Engineer: The target is an HPt domain-containing protein from Bacteriovoracales: MNELELKKFQARNLQGRMKHLSHQLEYLKVNPEDWDNFQSIINMKFNHLINDSISLGSIEAANYLALLQNHLNENFNNETITIVKDQFDEVLDALDGLGVELLINTEMQSEFTH

The starting minibinder is: MEEEIKKIEKELKIIESNIKLAKVVVEIWKRAAEKYGSERTQKKYKEAVKLLERKKERKKEKEKELEEAKKKNQ

Folding the sequences together gives this model.
């Protein structure tokens, strides 16, 4: 596998992991009272995605992931569950867009493969 | 008393945080739409902009509620 094909594979892998994180956040959107039980695992997954985005060369994706992570940690609490649910929708949409952007960036780079 | 005011102020802080996040979503999909130009990325970009606009309107409505609550306490 050449360098560009490896980056494309890694970008697809990151997108898949973002989808898995999104699936877990969908659960928390419906079960926001479980945040305290899942907070540590969710933060670990954000940290891994951030580090791997940097390794892939996408500092922009890493910065947005850190911003999303910080927003969840600062704003999520049981006293405002209804209002916090909207923030999960925004995080889910952002993760979807980041996955798409990562694939587009690597596909543009693959134009040089021929 | 000012418990109503404090509740509205707390809700406004959350709405402002949601607007900040909605702007991030707009920027992400804007870049994807500019680079790829697909029907999907353009649709997602337009949806993100529309949602941001609705959240800004929600903020304006809540700000009016705050002003009305402050007048009641005067």
């Amino acid at each position: 596998m050449n360098e560009l094909e490896l980056k494309k594979f890694q970008a697809r892998n990151l997108q898949g992991r973002m989808k898995h994180l999104s699936h877990q956040l969908e659960y928390l959107k419906v079960n926001p009272e479980d945040w305290d039980n899942f907070q540590s695992i969710i933060n670990m997954k954000f940290n891994h995605l951030i580090n791997d985005s940097i390794s892939l060369g996408s500092i922009e994706a890493a910065n947005y992931l850190a911003l999303l992570q910080n927003h969840l940690n600062e704003n999520f609490n049981n006293e405002t569950i209804t209002i916090v649910k909207d923030q999960f929708d925004e995080v889910l949409d952002a993760l979807d867009g980041l996955g798409v952007e990562l694939l587009i960036n690597t596909e543009m780079q693959s134009e040089f493969t021929h | 008393m000012e418990e109503e005011i404090k509740k509205i102020e707390k809700e406004l802080k959350i709405i402002e945080s949601n607007i900040k996040l909605a702007k991030v979503v707009v920027e992400i999909w804007k870049r994807a739409a500019e680079k790829y130009g697909s029907e999907r990325t353009q649709k997602k970009y337009k949806e993100a902009v529309k949602l941001l606009e609705r959240k800004k309107e929600r903020k304006k409505e809540k700000e009016k509620e705050l002003e009305e609550a402050k007048k009641k306490n005067q």

Analyst: Every structure and binding effect discussed here is a computational prediction, not a measurement.

Engineer: What happens with L21K?

Analyst: Computed binding goes down. Leu21, on the binder's first helix, nestles against the target's His71, Gln87, Glu90 and Val91. With lysine there is no reliable binding pose, probably because this partly nonpolar site accommodates a charge poorly.

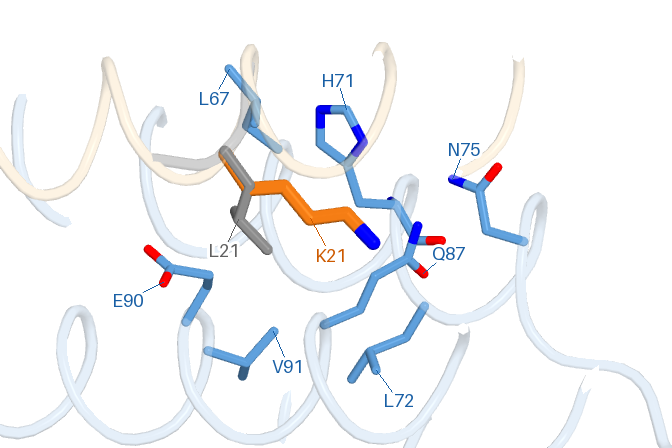
L21K overlaid on the earlier pose, with the old side chain gray, the new one orange and target residues, including His71, Glu90 and Val91, blue. Dashes in these pictures mark polar contacts in a single prediction; some don't hold up in repeat predictions, and the text doesn't count them.

Engineer: And N18T+V24I+K35R?

Analyst: The modelled interface improves greatly, making this the best design so far. On the first helix, Thr18 keeps asparagine's contact with target Gln87 and adds a hydrogen bond to Glu90. Where Val24 rested on target Tyr64, Ile24 grazes Tyr64, Leu67 and Leu68. Arg35 retains lysine's salt bridge to target Glu101 and hydrogen bond to Asn105. Binder Ser17 loses its bond to target Asn75. The new Glu90 bond may help, but no mutation can be credited individually.

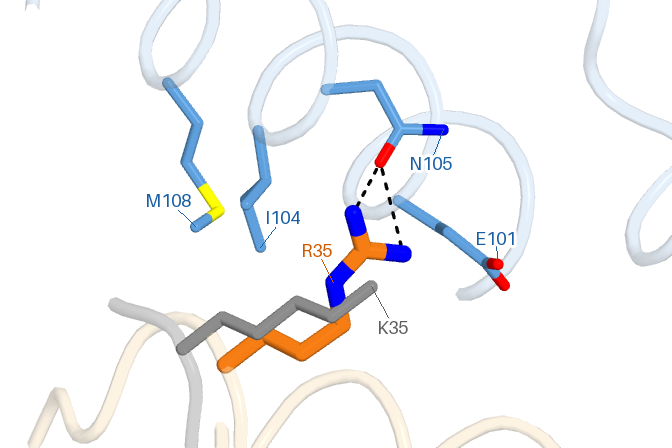
K35R beside target Glu101, Ile104, Asn105 and Met108.

Engineer: Building on that, what about K6R+T18H+Y36L?

Analyst: This candidate lowers computed binding. Binder position 6 has no lasting target contact either way. His18 still meets target Gln87 but here lacks threonine's bond to Glu90. Leu36 lies against target Ile104 as tyrosine did, joined by binder Arg35. The missing hydrogen bond is one possible cause.

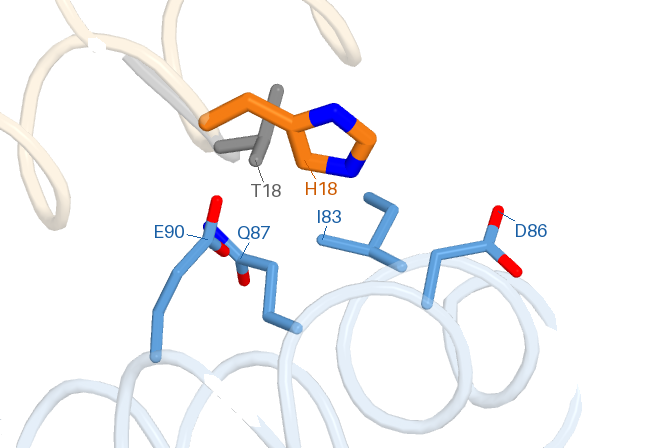
T18H with target Ile83, Asp86, Gln87 and Glu90.

Engineer: How does K6R+T18H+E27D fare?

Analyst: The modelled interface deteriorates sharply. Binder Thr18 was bonded to target Glu90, and Glu27, also on the first helix, leaned on target Tyr64. This candidate cannot be placed reliably, so contacts do not reveal the cause.

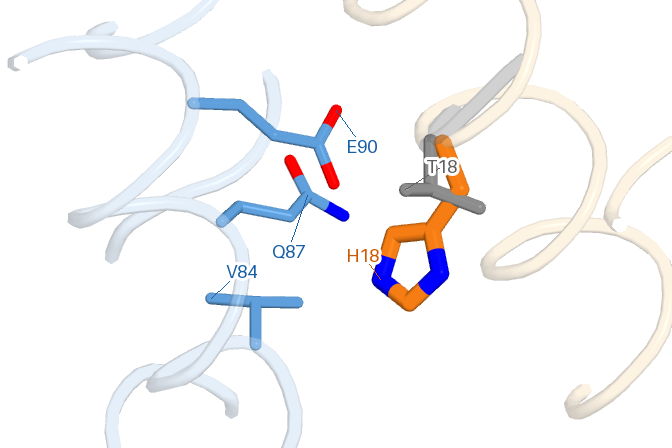
T18H overlaid on the earlier pose, near target Val84, Gln87 and Glu90.

Engineer: What about E2K+E3K+S17A?

Analyst: Computed binding goes far down, with no dependable pose. The charge reversals sit at the binder's N-terminus, which had no stable target contact, while alanine removes the hydroxyl that bonded Ser17 to target Gln87. Either that loss or the altered overall charge could matter.

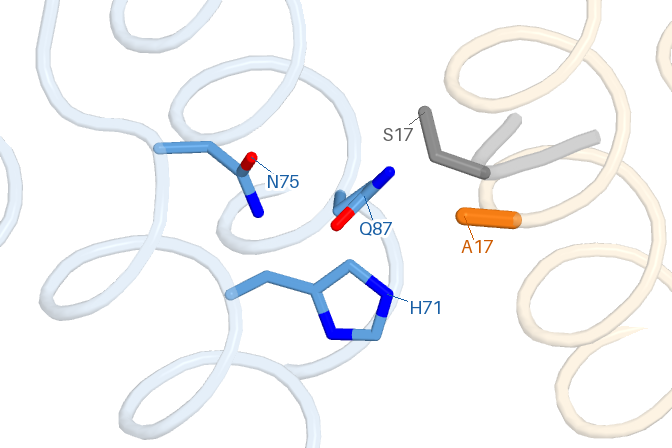
S17A with target His71, Asn75 and Gln87.

Engineer: And L21M+I28D+Y36L?

Analyst: A large deterioration of the modelled interface follows, leaving the pose uncertain. Leu21 sat by target His71 and Val91, Ile28 against target Tyr64, Ala94, Gly97 and Leu98, and Tyr36 on target Ile104. Aspartate facing a nonpolar patch is a likely problem, though it is not isolated.

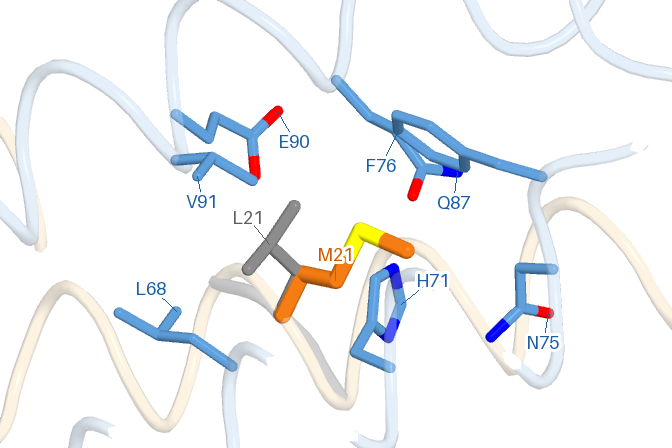
L21M overlaid on the earlier pose, among target His71, Gln87, Glu90 and Val91.

Engineer: What does S17E+I28Q+R35E do?

Analyst: It sends computed binding steeply down, and no convincing pose emerges. The binder gives up the serine bonded to target Gln87, offers polar glutamine to the patch around target Leu98, and turns its partner for target Glu101 into a like charge. Each could contribute.

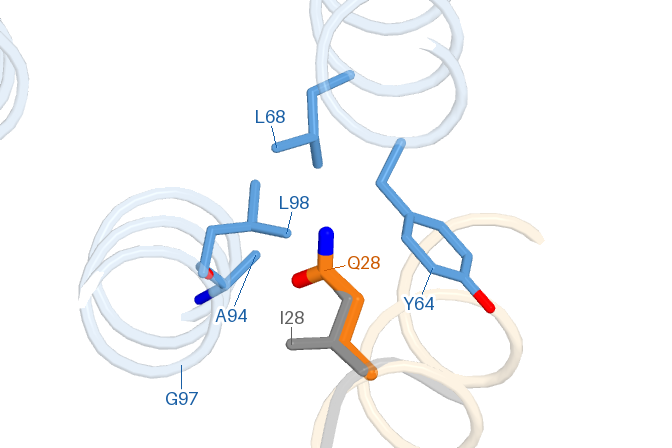
I28Q overlaid on the earlier pose, facing target Tyr64, Ala94, Gly97 and Leu98.

Engineer: And S17F alone?

Analyst: The modelled interface deteriorates markedly. Phenylalanine lies against target His71 but cannot make serine's hydrogen bond to Gln87. This spot seems to suit a small polar side chain more than a bulky ring.

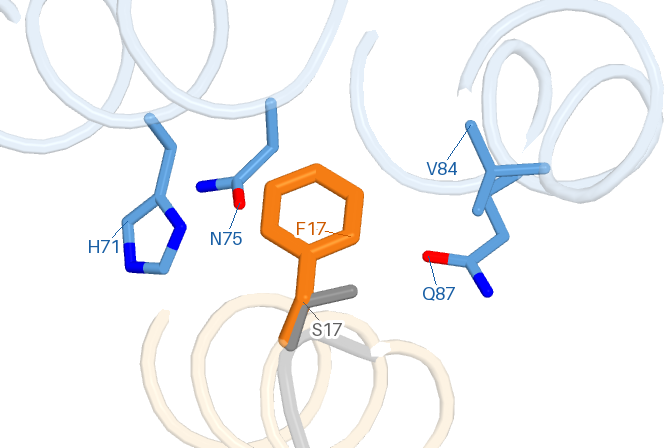
S17F beside target His71, Asn75, Val84 and Gln87.

Engineer: What comes of A22V?

Analyst: Computed binding goes up, and the mutation is carried forward. On the first helix, alanine only brushed target Glu90, whereas valine packs against it, plausibly filling a gap. Binder Ser17 regains its bond to target Asn75, and Thr18 switches from packing to hydrogen bonding with target Gln87. Binder Lys55 loses its salt bridge to target Glu90.

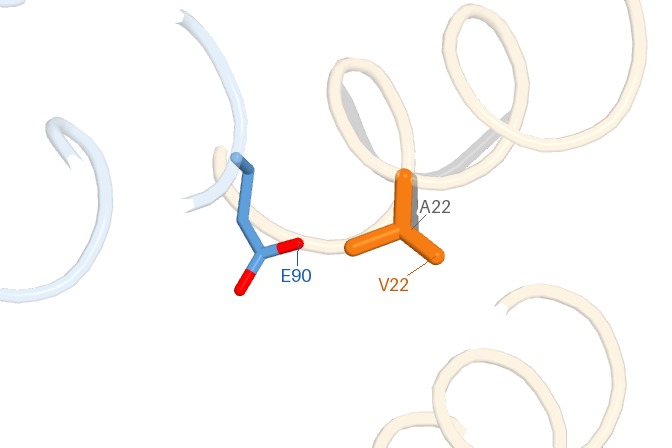
A22V next to target Glu90.

Engineer: With Val22 in place, what about K7Y?

Analyst: Computed binding is essentially unchanged, so Lys7 stays. Neither side chain, early in the binder's first helix, holds a contact with the target.

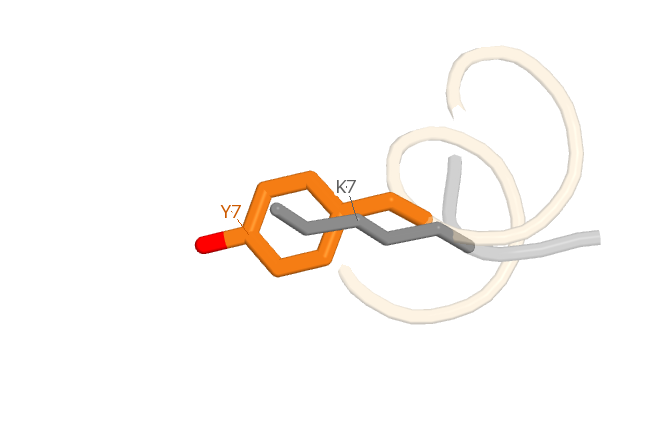
K7Y, with no target residue close enough to draw.

Engineer: And L51I?

Analyst: The modelled interface holds about level, and leucine is kept. From the binder's second helix, Leu51 rests on target Glu90, which isoleucine only skims. Binder Trp29 also stops packing against target Asp93. Those losses appear tolerable.

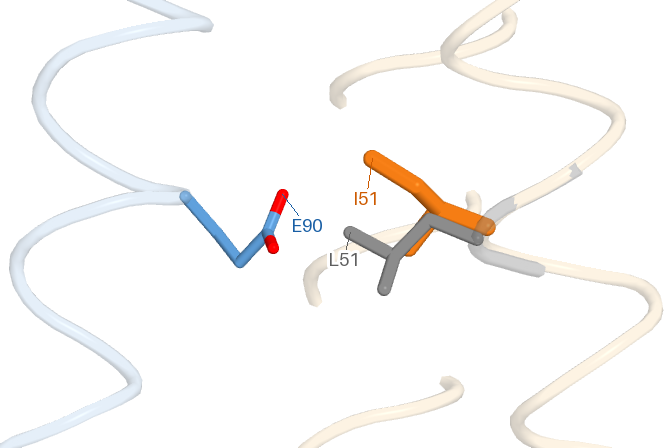
L51I near target Glu90.

Engineer: How about K10R+L21I+I28V?

Analyst: Computed binding goes down substantially. Arg10 loses lysine's faint contact with target Ile83. Ile21 trades target Gln87 for Leu68, and the shorter Val28 no longer reaches target Ala94. Binder Arg35 also loses its salt bridge to target Glu101. Exact shape may matter as well as hydrophobicity, although the mutations' effects cannot be separated.

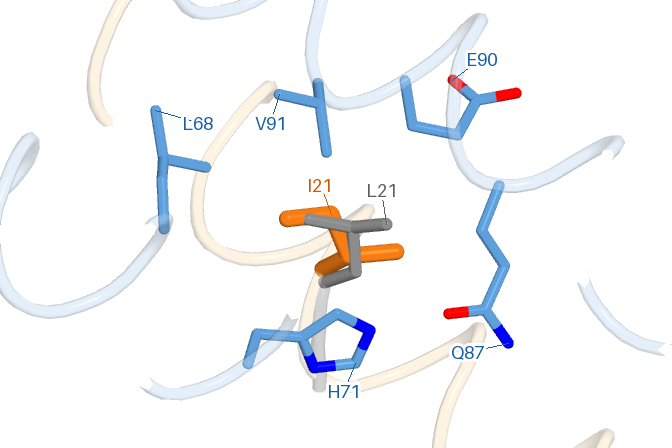
L21I among target Leu68, His71, Gln87, Glu90 and Val91.

Engineer: What does V22P give?

Analyst: The modelled interface deteriorates severely. Proline still meets target Glu90, but binder Ser17 loses its bonds to target Asn75 and Gln87, and binder Thr18 its bond to Gln87. New links from binder Glu27 and Lys55 to target Tyr64 and Glu90, respectively, do not compensate. Lacking a backbone NH, proline probably distorts the helix.

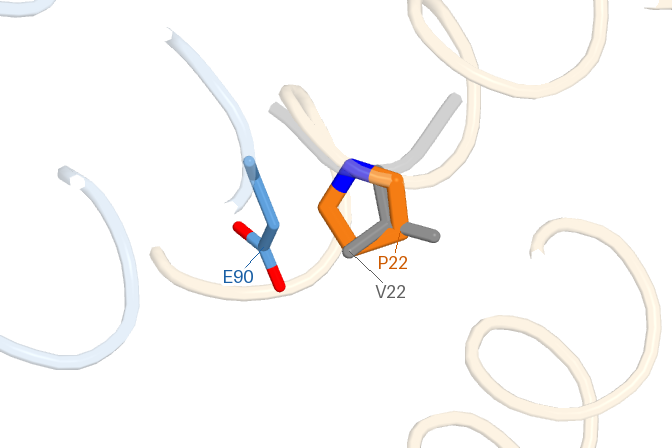
V22P next to target Glu90.

Engineer: And V25E+E27M+Y36E?

Analyst: Computed binding goes down heavily, without a trustworthy pose. On the first helix, Val25 lay against target Glu90, Asp93 and Ala94, Glu27 against target Tyr64, and Tyr36 against target Ile104. This acidic face plausibly repels the new glutamates, especially at binder position 25.

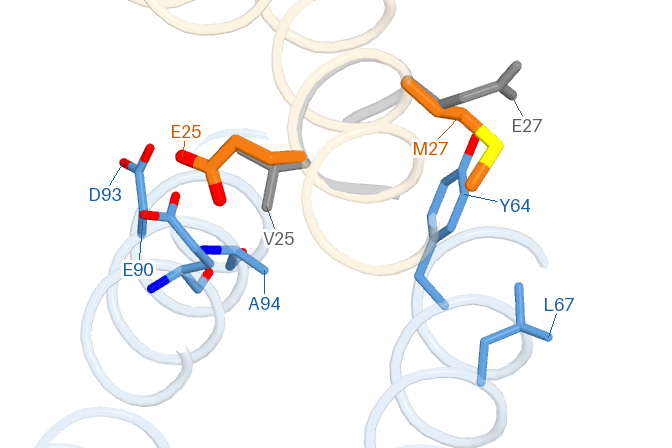
V25E+E27M overlaid on the earlier pose, with target Tyr64, Glu90, Asp93 and Ala94.

Engineer: What about S17A+E47K+N73A?

Analyst: The modelled interface deteriorates. Serine's bonds to target Asn75 and Gln87 give way to glancing contact with His71 and Asn75, the likeliest cause, since binder positions 47 and 73, on the second helix, engage the target neither before nor after. Binder Ile24 also loses target Leu68, while binder Arg35 gains target Met108 and binder Lys44 pairs with target Asp96.

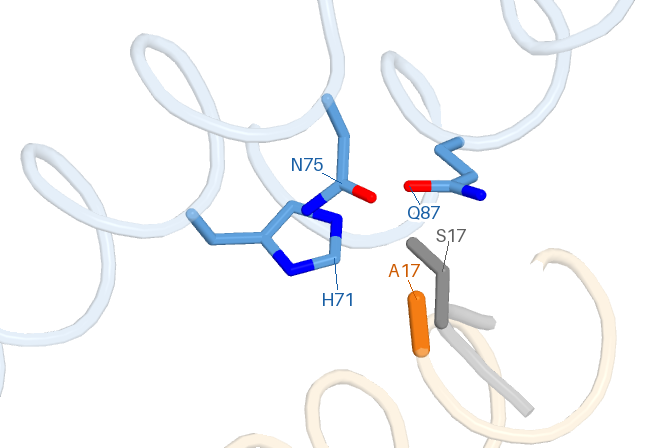
S17A facing target His71, Asn75 and Gln87.

Engineer: How does E27A+R35Q+L51F fare?

Analyst: Computed binding goes far down, and the binder's placement becomes uncertain. Glu27 had touched target Tyr64, and Leu51 target Glu90. Neutral glutamine cannot reproduce Arg35's salt bridge to target Glu101, which may be part of the explanation.

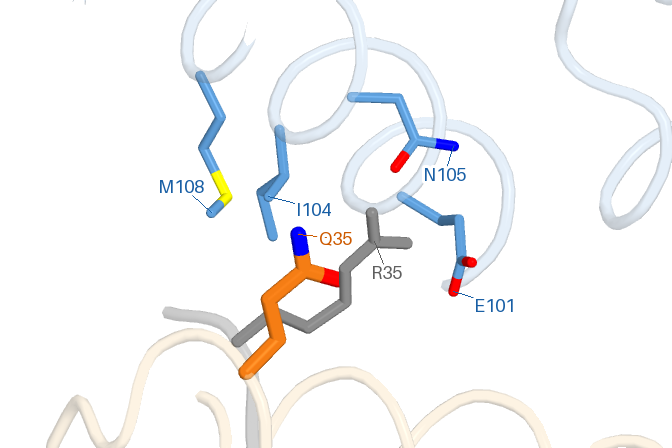
R35Q overlaid on the earlier pose, near target Glu101, Ile104, Asn105 and Met108.

Engineer: And I14A+T18H+E27D?

Analyst: The modelled interface improves, and this becomes the best design so far. On the first helix, Ile14 lay against target Ile83; Ala14 instead bonds through its backbone to target Gln87. His18 replaces threonine's Gln87 bond with packing against target Gln87 and Glu90 and a hydrogen bond to Glu90. Asp27 keeps the contact with target Tyr64, while binder Trp29 loses its packing against target Asp93.

T18H+E27D accompanied a steep predicted loss alongside K6R, so context seems important. Ala14 might make room for histidine, but this candidate also differs in having Val22 and Lys6.

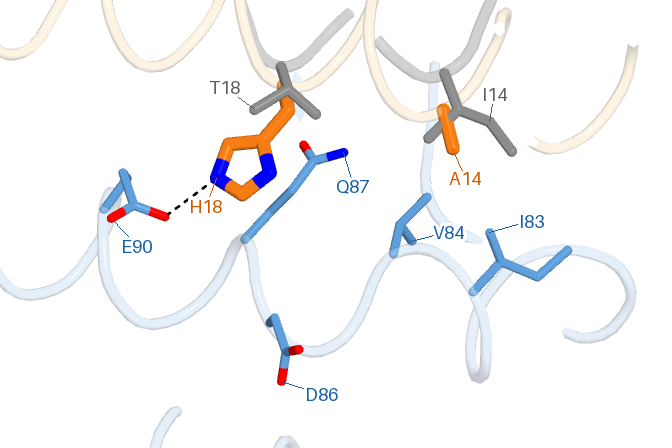
I14A+T18H with target Ile83, Asp86, Gln87 and Glu90.

Engineer: From there, what does E16K+S17A+Y36L do?

Analyst: Computed binding goes down strongly. Binder position 16 has no stable contact either way, and Leu36 preserves the contact with target Ile104. Ala17 merely grazes target His71, Asn75 and Gln87, where serine made hydrogen bonds. Binder His18 loses packing against target Glu90, and binder Val25 and Trp29 lose interactions with target Asp93. Removing the hydroxyl may loosen the helix's seating, though S17A is not isolated.

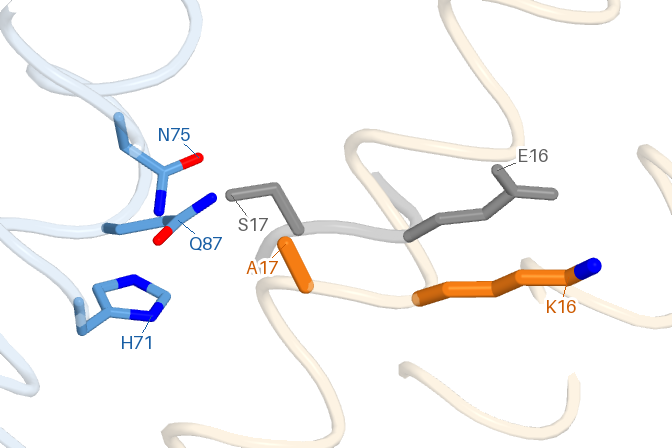
E16K+S17A with target His71, Asn75 and Gln87.

Engineer: Which design is best overall?

Analyst: The one carrying I14A+N18H+A22V+V24I+E27D+K35R relative to the start. Its computed binding is far higher, and its interface is predicted with confidence.

Its sequence is: MEEEIKKIEKELKAIESHIKLVKIVVDIWKRAAERYGSERTQKKYKEAVKLLERKKERKKEKEKELEEAKKKNQ

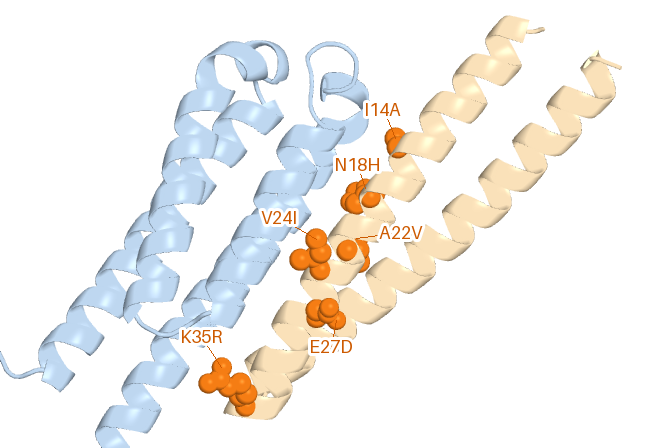
The final complex, with the target pale blue, the binder pale orange and side chains that differ from the start as orange spheres.

Engineer: What does this target want from a binder?

Analyst: The predictions favor a helix with a closely fitted nonpolar center: Leu21 against target His71 and Val91, Val25 against target Glu90 and Asp93, and Ile28 against target Tyr64, Ala94, Gly97 and Leu98. Valine is preferred to alanine at binder position 22.

At one end, they favor small, polar Ser17 bonding to target His71, Asn75 and Gln87. Beside it, position 18 suits a hydrogen-bonding side chain: threonine, or histidine in the company of Ala14, Val22 and Asp27.

At the other end, the modelled interface pairs positive charges with the target's acids: binder Arg31 and Arg35 with Glu101, Arg40 with Asp96, and Lys44 with Asp93. The binder's aromatic Trp29 and Tyr36 cover target Val100 and Ile104. No candidate isolates these residues' contributions.

The predictions argue against lysine at binder position 21, a bulky ring at 17 and proline at 22. Less directly, through combined mutations, they discourage removing the Ser17 hydroxyl, making 28 smaller or polar, placing an acid at 25, and giving up the positive charge at 35.